# Side-chain swaps in a nanobody designed against V-type ATP synthase subunit F

Target, V-type ATP synthase subunit F from a Thermoprotei archaeon: MTIVAIGSDISIESLKILGARVLLVKDIENKDELAQIYSTILDSRAVIIEEELYKVVSNDLENILSTMSRPPLLIVVPNFKKPETDRLKELHERISLAIGVKLKWSK

Starting nanobody (both chains numbered sequentially): QVQLVESGGGLVQAGGSLRLSCAASGSIDNFVFMGWYRQAPGKQRELVAAIFADGRINYADSVKGRFTLSRDNAKNTVYLQMNSLKPEDTAVYYCNVKTLRSYWGQGTQVTVSS

This is the structural model for those sequences.
Amino acid sequence: MTIVAIGSDISIESLKILGARVLLVKDIENKDELAQIYSTILDSRAVIIEEELYKVVSNDLENILSTMSRPPLLIVVPNFKKPETDRLKELHERISLAIGVKLKWSK
Amino acid sequence: QVQLVESGGGLVQAGGSLRLSCAASGSIDNFVFMGWYRQAPGKQRELVAAIFADGRINYADSVKGRFTLSRDNAKNTVYLQMNSLKPEDTAVYYCNVKTLRSYWGQGTQVTVSS
């Protein structure tokens, strides 16, 4: 199972250590970046997304996901202001609990 | 401003086909995604098919293999080919184009008789 992390701050890159693919969003008002957010969410099984970015897409996304028999698991997290070791461990534990045993096996 | 005009709806027997068209007035080159939603009476509007600016196409699970979304950039038009239609496909079908704003057509009725 591939996890994708979507955020606006460079600290989101630290989630690559957990095996996540990272999408860094520089300008939420850019049409191409917005399209990439939507298509990435729909093409993934599990997504971690910053709350501020989620607020921008949530209205359209709700309709899209409701038609899927196996929608991606969405984990909305507060901003990644400071990537400390304890913060990474906390996020990893929250993600593992939300997604289950399969992620404990991933690379 | 973008205006969307749907056409191609109608009454068809189960197992039949219809092709919906959505013509856009104005530029949609800046789209984030575009495609088709549908709404049956008493139900929430649901996505049927969408094409994203990066070229990916997403289909609702209920229509995969039966419906095909396509686009004609020269005519500023999006198509939905609907094959093997079922009574549960009966709904008003709406064209949608998302730029930084969301644009909707007036809807076209599709009725599939058993």

All structures and binding outcomes were computed predictions, not measurements.

## 1. Binder positions 30 and 53

With histidine in place of Asn30 and glycine in place of Ala53, the predicted grip on the target loosened. The original residues had only grazed target Lys31 and Ala35, respectively, and the variant could not be placed reliably, so contacts did not explain the loss. The starting design remained the running best.

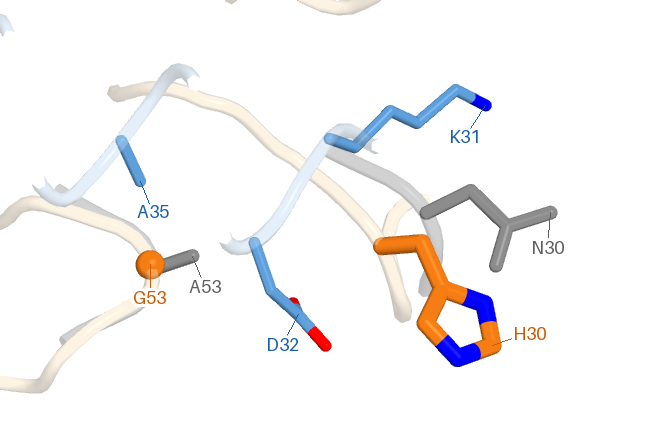
His30 and Gly53 are shown near target Lys31, Asp32 and Ala35, with old side chains gray, new ones orange and target residues blue. In every panel, a dashed line is a polar contact in that particular model; some don't hold up in repeat predictions, and the text doesn't count them.

## 2. Binder positions 52, 53, 56 and 98

For predicted binding, leucine in place of Phe52, phenylalanine in place of Ala53, alanine in place of Arg56 and arginine in place of Lys98 were together highly detrimental. Phe52 had rested against target Tyr38, Ser39 and Leu42, while Arg56 and Lys98 formed salt bridges with target Asp43 and Asp60, respectively. No dependable complex emerged, but alanine's inability to form a salt bridge plausibly contributed.

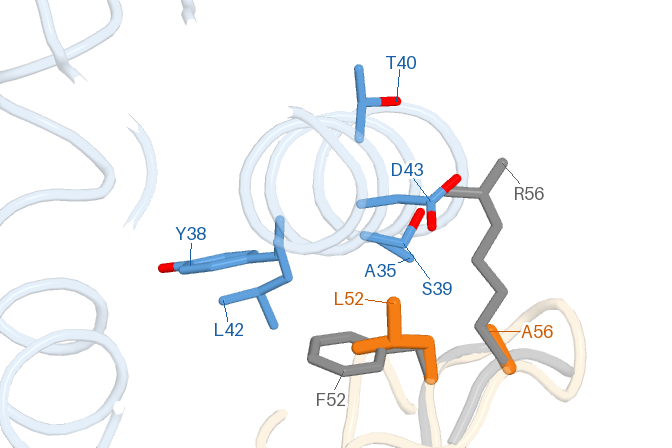
Leu52 and Ala56 are overlaid on the earlier pose near target Tyr38, Ser39, Leu42 and Asp43.

## 3. Binder positions 98 and 100

Glutamate in place of Lys98 and proline in place of Leu100 were predicted to destabilize binding severely. The variant's position was uncertain. Glutamate may have repelled target Asp60, the lysine's former partner, and proline may have distorted the CDR3 loop where Leu100 had brushed target Glu29 and Leu34.

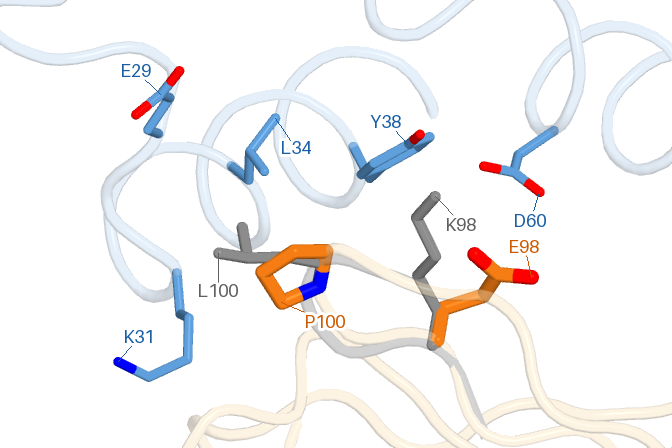
Glu98 and Pro100 are overlaid on the earlier pose near target Glu29, Leu34 and Asp60.

## 4. Binder positions 32, 54, 56 and 98

A variant with isoleucine in place of Val32, arginine in place of Asp54, lysine in place of Arg56 and leucine in place of Lys98 greatly underperformed the running best in modelled binding. Asp54 and Arg56 had hydrogen-bonded to target Ser39. Disturbing those bonds and removing the charge facing target Asp60 were possible causes, although no trustworthy geometry was obtained.

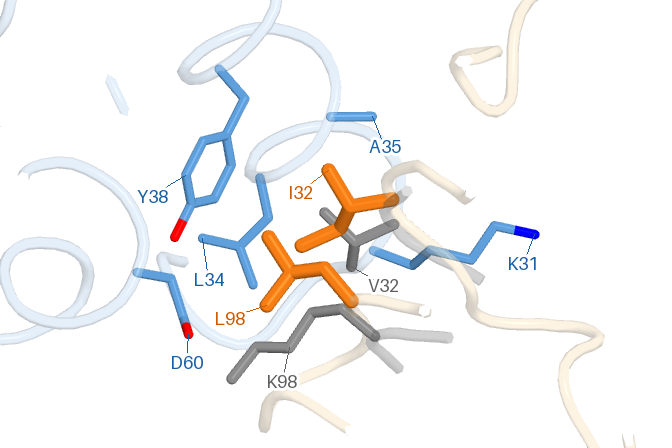
Ile32 and Leu98 are shown with target Leu34, Tyr38 and Asp60.

## 5. Binder positions 32 and 58

With glutamate in place of Val32 and isoleucine in place of Asn58, the predicted grip loosened sharply. Val32 had nestled among target Lys31, Leu34, Ala35 and Tyr38, and Asn58 had lain against target Leu42. The new contacts were unresolved, but burying a carboxylate in the valine's largely nonpolar site would probably be costly.

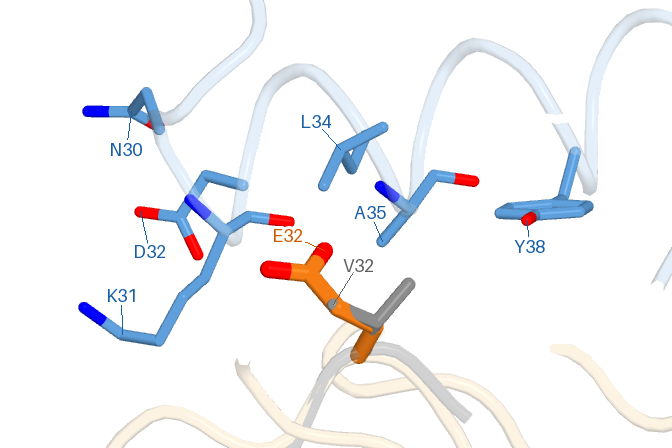
Glu32 is overlaid on the earlier pose near target Lys31, Leu34, Ala35 and Tyr38.

## 6. Binder positions 32 and 54

As far as computed binding went, phenylalanine in place of Val32 and leucine in place of Asp54 were very detrimental. No convincing arrangement was found. The ring may have crowded the target helix around Ala35, and leucine's side chain could not reproduce the hydrogen bond to target Ser39.

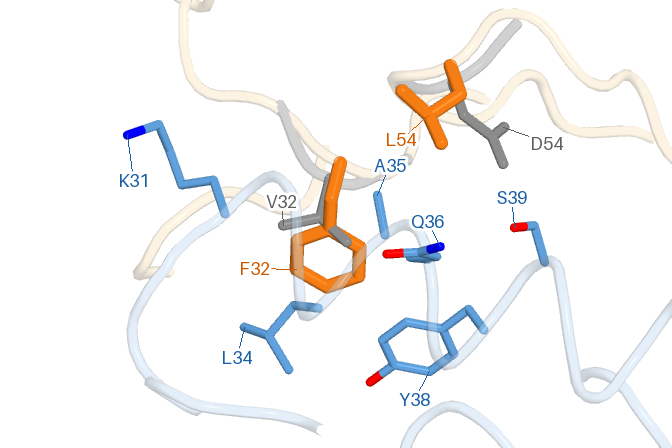
Phe32 and Leu54 are overlaid on the earlier pose near target Ala35, Tyr38 and Ser39.

## 7. Binder positions 30, 32, 52 and 54

Glycine in place of Asn30, threonine in place of Val32, proline in place of Phe52 and glutamine in place of Asp54 were predicted to be strongly destabilizing for binding. The complex was poorly defined. Proline removed the ring that had covered target Tyr38 and Leu42, and threonine brought a hydroxyl into a mostly nonpolar contact, either of which could have mattered.

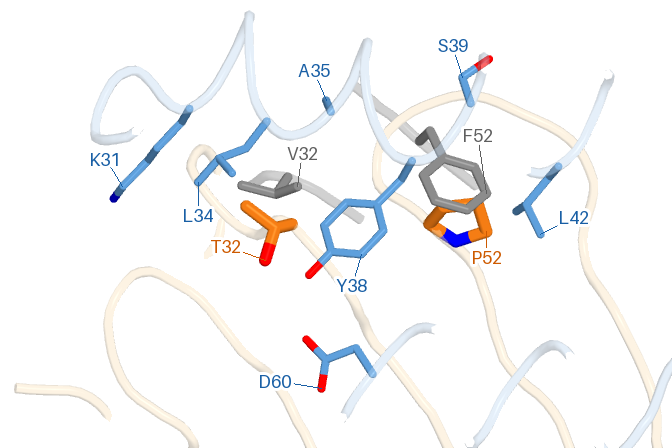
Thr32 and Pro52 are shown with target Leu34, Tyr38 and Leu42.

## 8. Binder positions 52 and 56

With leucine in place of Phe52 and glutamine in place of Arg56, modelled binding fell far short of the running best. No reliable binding mode emerged. Leucine kept hydrophobicity and glutamine kept hydrogen-bonding capacity, which suggested that the ring against target Tyr38, the charge facing target Asp43, or both were important.

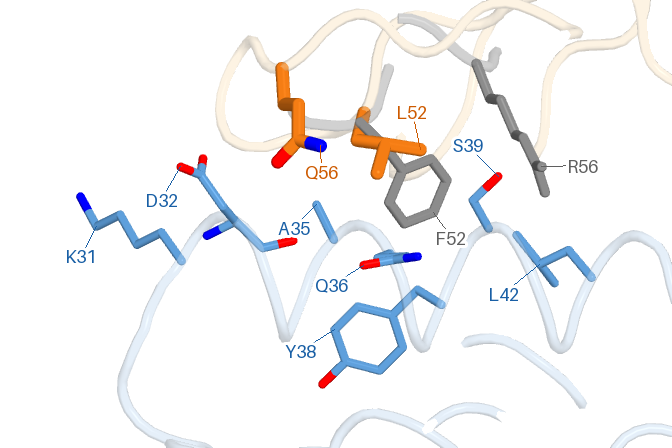
Leu52 and Gln56 are shown with target Tyr38, Ser39 and Leu42.

## 9. Binder positions 32, 54, 56 and 100

Isoleucine in place of Val32, phenylalanine in place of Asp54, lysine in place of Arg56 and glycine in place of Leu100 greatly loosened the predicted grip. The variant's placement was doubtful. Lysine preserved the charge suited to target Asp43, so the cause may have lain in its shorter reach, lost hydrogen bonding to target Ser39 or a more flexible CDR3.

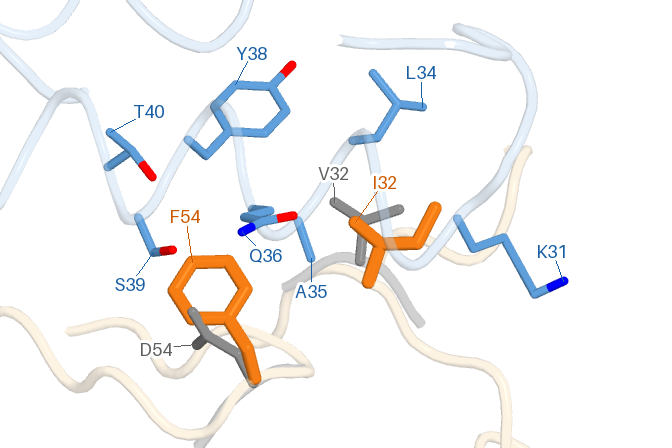
Ile32 and Phe54 are overlaid on the earlier pose near target Ala35, Tyr38 and Ser39.

## 10. Binder positions 30 and 52

For predicted binding, glutamine in place of Asn30 and tyrosine in place of Phe52 were severely detrimental. Asn30 had been peripheral, whereas Phe52 had sat against target Tyr38, Ser39 and Leu42. An added hydroxyl may have lacked room or a partner there, but without a credible structure or separate swaps this remained conjecture.

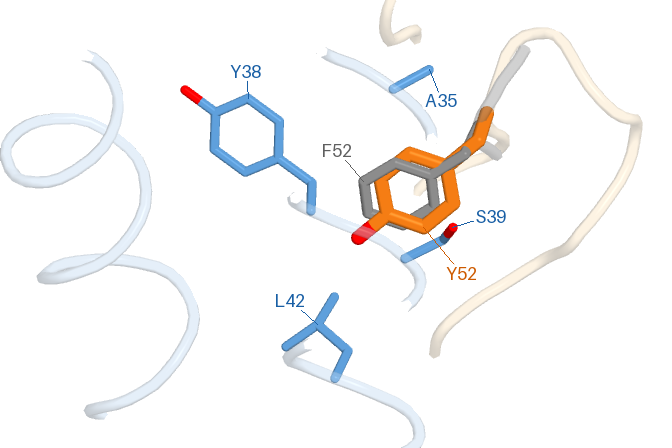
Tyr52 is overlaid on the earlier pose near target Tyr38, Ser39 and Leu42.

## 11. Binder positions 32, 33, 54 and 56

Leucine in place of Val32, methionine in place of Phe33, glutamate in place of Asp54 and isoleucine in place of Arg56 were computed to destabilize binding greatly. New contacts could not be assigned. Plausible costs included losing the Phe33 ring, which had leaned on target Tyr38 and Asp60, and the salt bridge to target Asp43.

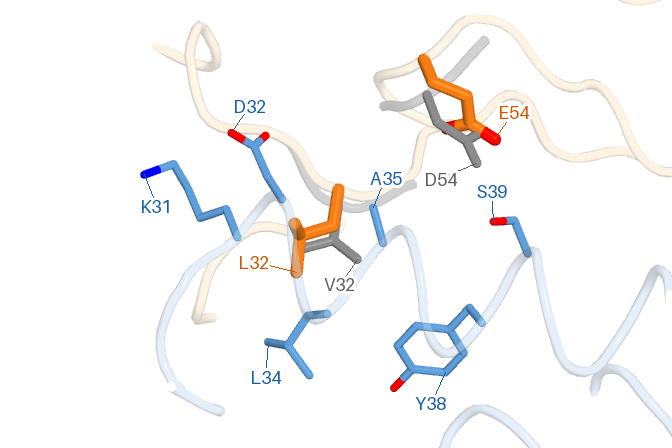
Leu32 and Glu54 are overlaid on the earlier pose near target Ala35, Tyr38 and Ser39.

## 12. Binder positions 54 and 56

The variant with arginine in place of Asp54 and proline in place of Arg56 trailed far behind the running best in predicted binding. Its orientation was uncertain. Proline could not supply the side-chain interactions Arg56 had made with target Ser39 and Asp43, and an arginine two positions earlier apparently did not compensate.

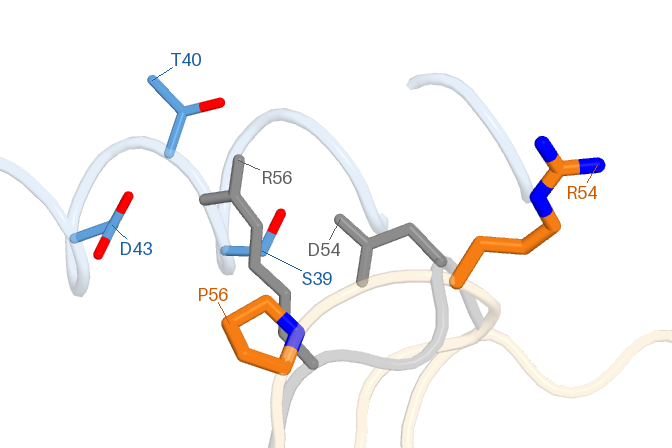
Arg54 and Pro56 are overlaid on the earlier pose near target Ser39, Thr40 and Asp43.

## 13. Binder positions 30 and 34

With serine in place of Asn30 and isoleucine in place of Met34, the predicted grip tightened greatly. Ser30 lay against target Lys31 and hydrogen-bonded to it, where asparagine had only skimmed it. Binder residue 34 had no persistent target contact before or after, although isoleucine might have altered the support beneath CDR1. Neither swap could be credited alone.

Elsewhere, binder Leu47, Phe52 and Arg56 gained contact with target Thr67, Ile64 and Leu42, respectively. Target Ser39 lost its hydrogen bond with binder Asp54 and its packing with binder Arg56, and binder Asn58 eased away from target Leu42. Both swaps were carried forward in the new running best.

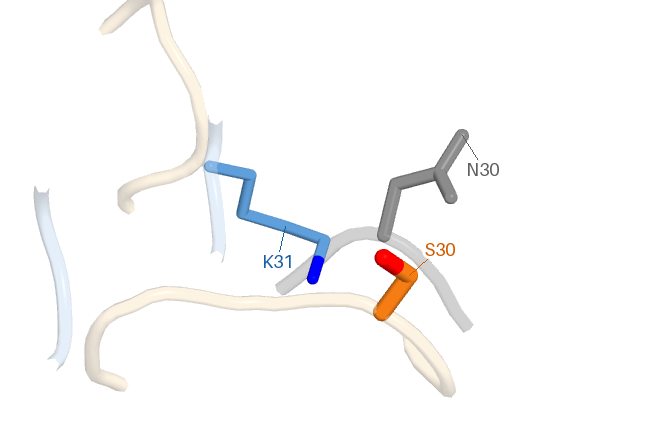
Ser30 is shown with target Lys31.

## 14. Binder positions 33, 52, 54 and 56

As far as modelled binding went, isoleucine in place of Phe33, valine in place of Phe52, glutamine in place of Asp54 and alanine in place of Arg56 were highly detrimental. Both rings had contacted target Ile64, and Arg56 had engaged target Leu42 and Asp43. The smaller replacements probably could not cover this surface, though no dependable complex was available to show it.

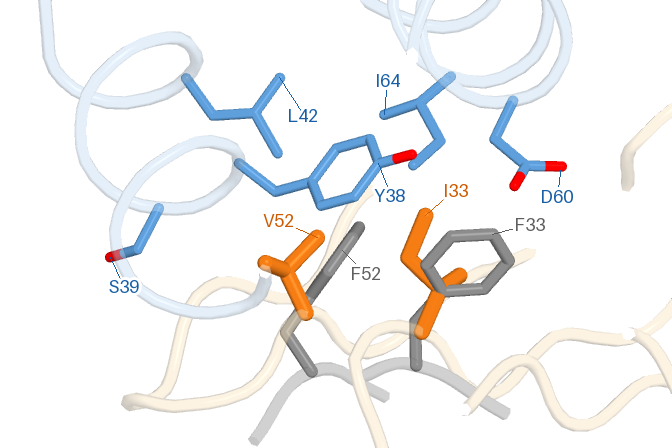
Val52 and Ile33 are shown with target Tyr38, Leu42, Asp60 and Ile64.

## 15. Binder positions 52 and 54

Leucine in place of Phe52 and arginine in place of Asp54 were predicted to be very destabilizing for binding. The variant could not be positioned with confidence. Asp54 by then only grazed target Ser39, so losing the ring between target Leu42 and Ile64 seemed the likelier cause, although arginine's bulk and charge could also have interfered.

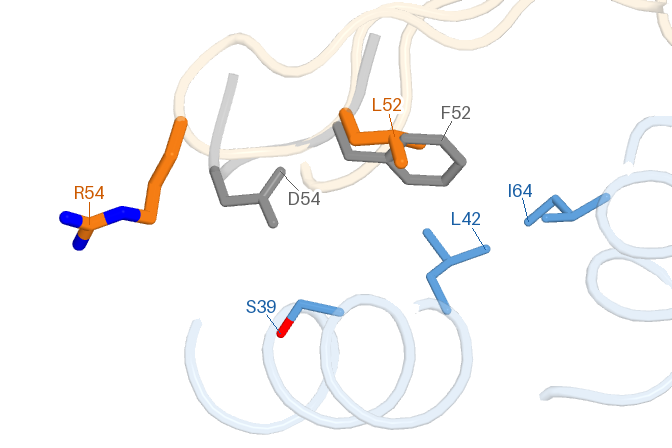
Leu52 and Arg54 are overlaid on the earlier pose near target Ser39, Leu42 and Ile64.

## 16. Binder positions 30, 58, 101 and 102

A variant with asparagine in place of Ser30, leucine in place of Asn58 and aspartate in place of both Arg101 and Ser102 outperformed the running best in predicted binding. Leu58 settled against target Met68, a favorable nonpolar pairing, where Asn58 had only brushed target Leu42, Thr67 and Met68.

That gain may have outweighed two apparent costs. The restored Asn30 gave up the hydrogen bond to target Lys31, and Asp102 put a negative charge near target Asp60, which serine had lightly touched. Binder residue 101 made no lasting contact in either form. The individual effects were not separated, and all four swaps joined Ile34 in the new running best.

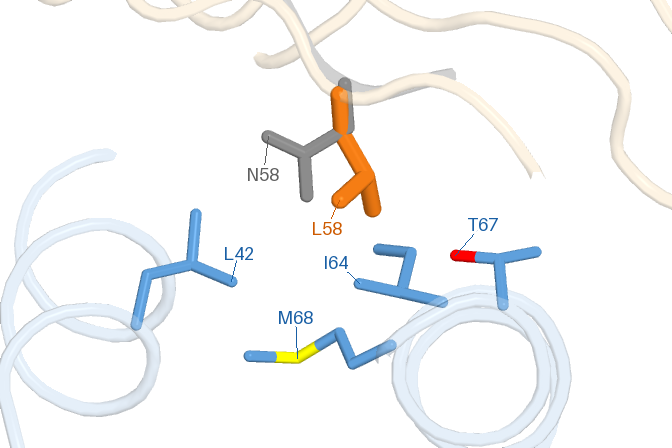
Leu58 is shown with target Leu42, Ile64, Thr67 and Met68.

## 17. Binder positions 54 and 58

With serine in place of Asp54 and tyrosine in place of Leu58, the predicted grip loosened sharply. Ser54 only skimmed target Ala35 and Ser39, while Tyr58 reached target Leu42 as well as Met68. However, binder Tyr37, Phe52 and Arg56 lost their packing against target Asn63, Ile64 and Leu42, respectively. The larger ring may have won its contact by displacing its neighbors.

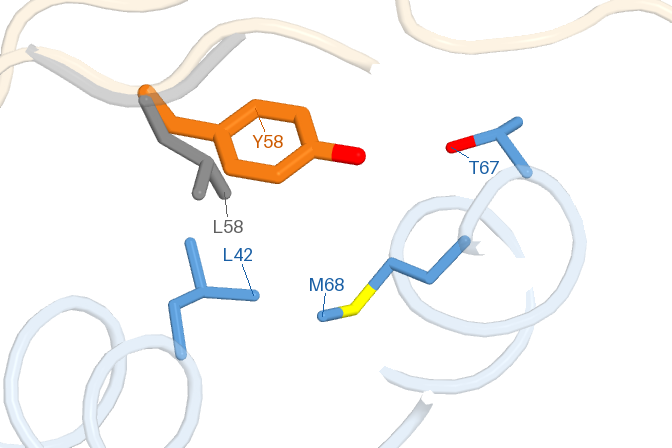
Tyr58 is shown with target Leu42, Thr67 and Met68, with the old binder overlaid on the new pose.

## 18. Binder positions 32 and 33

For computed binding, isoleucine in place of Val32 and arginine in place of Phe33 were strongly detrimental. Ile32 kept the valine's contacts and added target Lys31. Arg33 stayed against target Ile64 and formed a salt bridge with target Asp60, but lacked the ring's contact with target Tyr38.

Binder Asp54 regained its hydrogen bond to target Ser39, whereas binder Tyr37, Phe52 and Leu58 lost their packing against target Asn63, Ile64 and Met68, respectively. The new polar interactions apparently did not repay these losses.

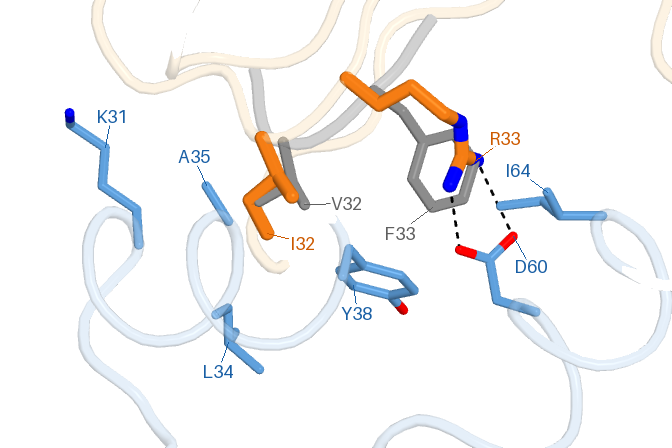
Ile32 and Arg33 are shown with target Lys31, Tyr38, Asp60 and Ile64.

## Final design and target preferences

The best design overall was variant 16: QVQLVESGGGLVQAGGSLRLSCAASGSIDNFVFIGWYRQAPGKQRELVAAIFADGRILYADSVKGRFTLSRDNAKNTVYLQMNSLKPEDTAVYYCNVKTLDDYWGQGTQVTVSS

It differed from the start by Ile34, Leu58, Asp101 and Asp102. Its predicted binding was far better than that of the starting design, and its interface was modelled with moderate confidence.

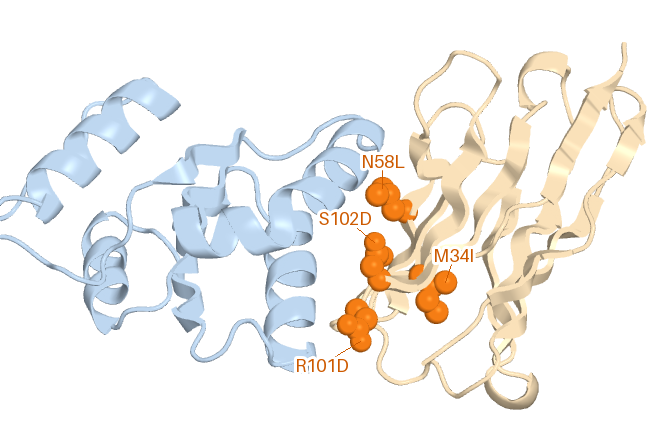
The final complex is shown with the target pale blue, the binder pale orange and side chains that differ from the start as orange spheres.

The predictions favored a nonpolar center flanked by salt bridges. Binder Phe33 and Phe52 together covered target Tyr38, Leu42 and Ile64, while the compact Val32 fitted against target Leu34, Ala35 and Tyr38. The positive charges of binder Arg56 and Lys98 paired with target Asp43 and Asp60. Around this center, binder Tyr37 met target Asn63, and binder leucines at 47, 58 and 100 met target Ile64 and Thr67, Met68, and Glu29 and Lys31, respectively.

The predictions disfavored replacing either phenylalanine, enlarging Val32 or making it polar, and altering either bridging residue. Every variant that replaced binder Asp54 also fared poorly, although its final contact was marginal. Because swaps always came in groups, these preferences were inferred from combinations. Predicted gains came from leaving the center intact and changing its surroundings, and an added hydrogen bond or salt bridge was not favored when existing packing was lost with it.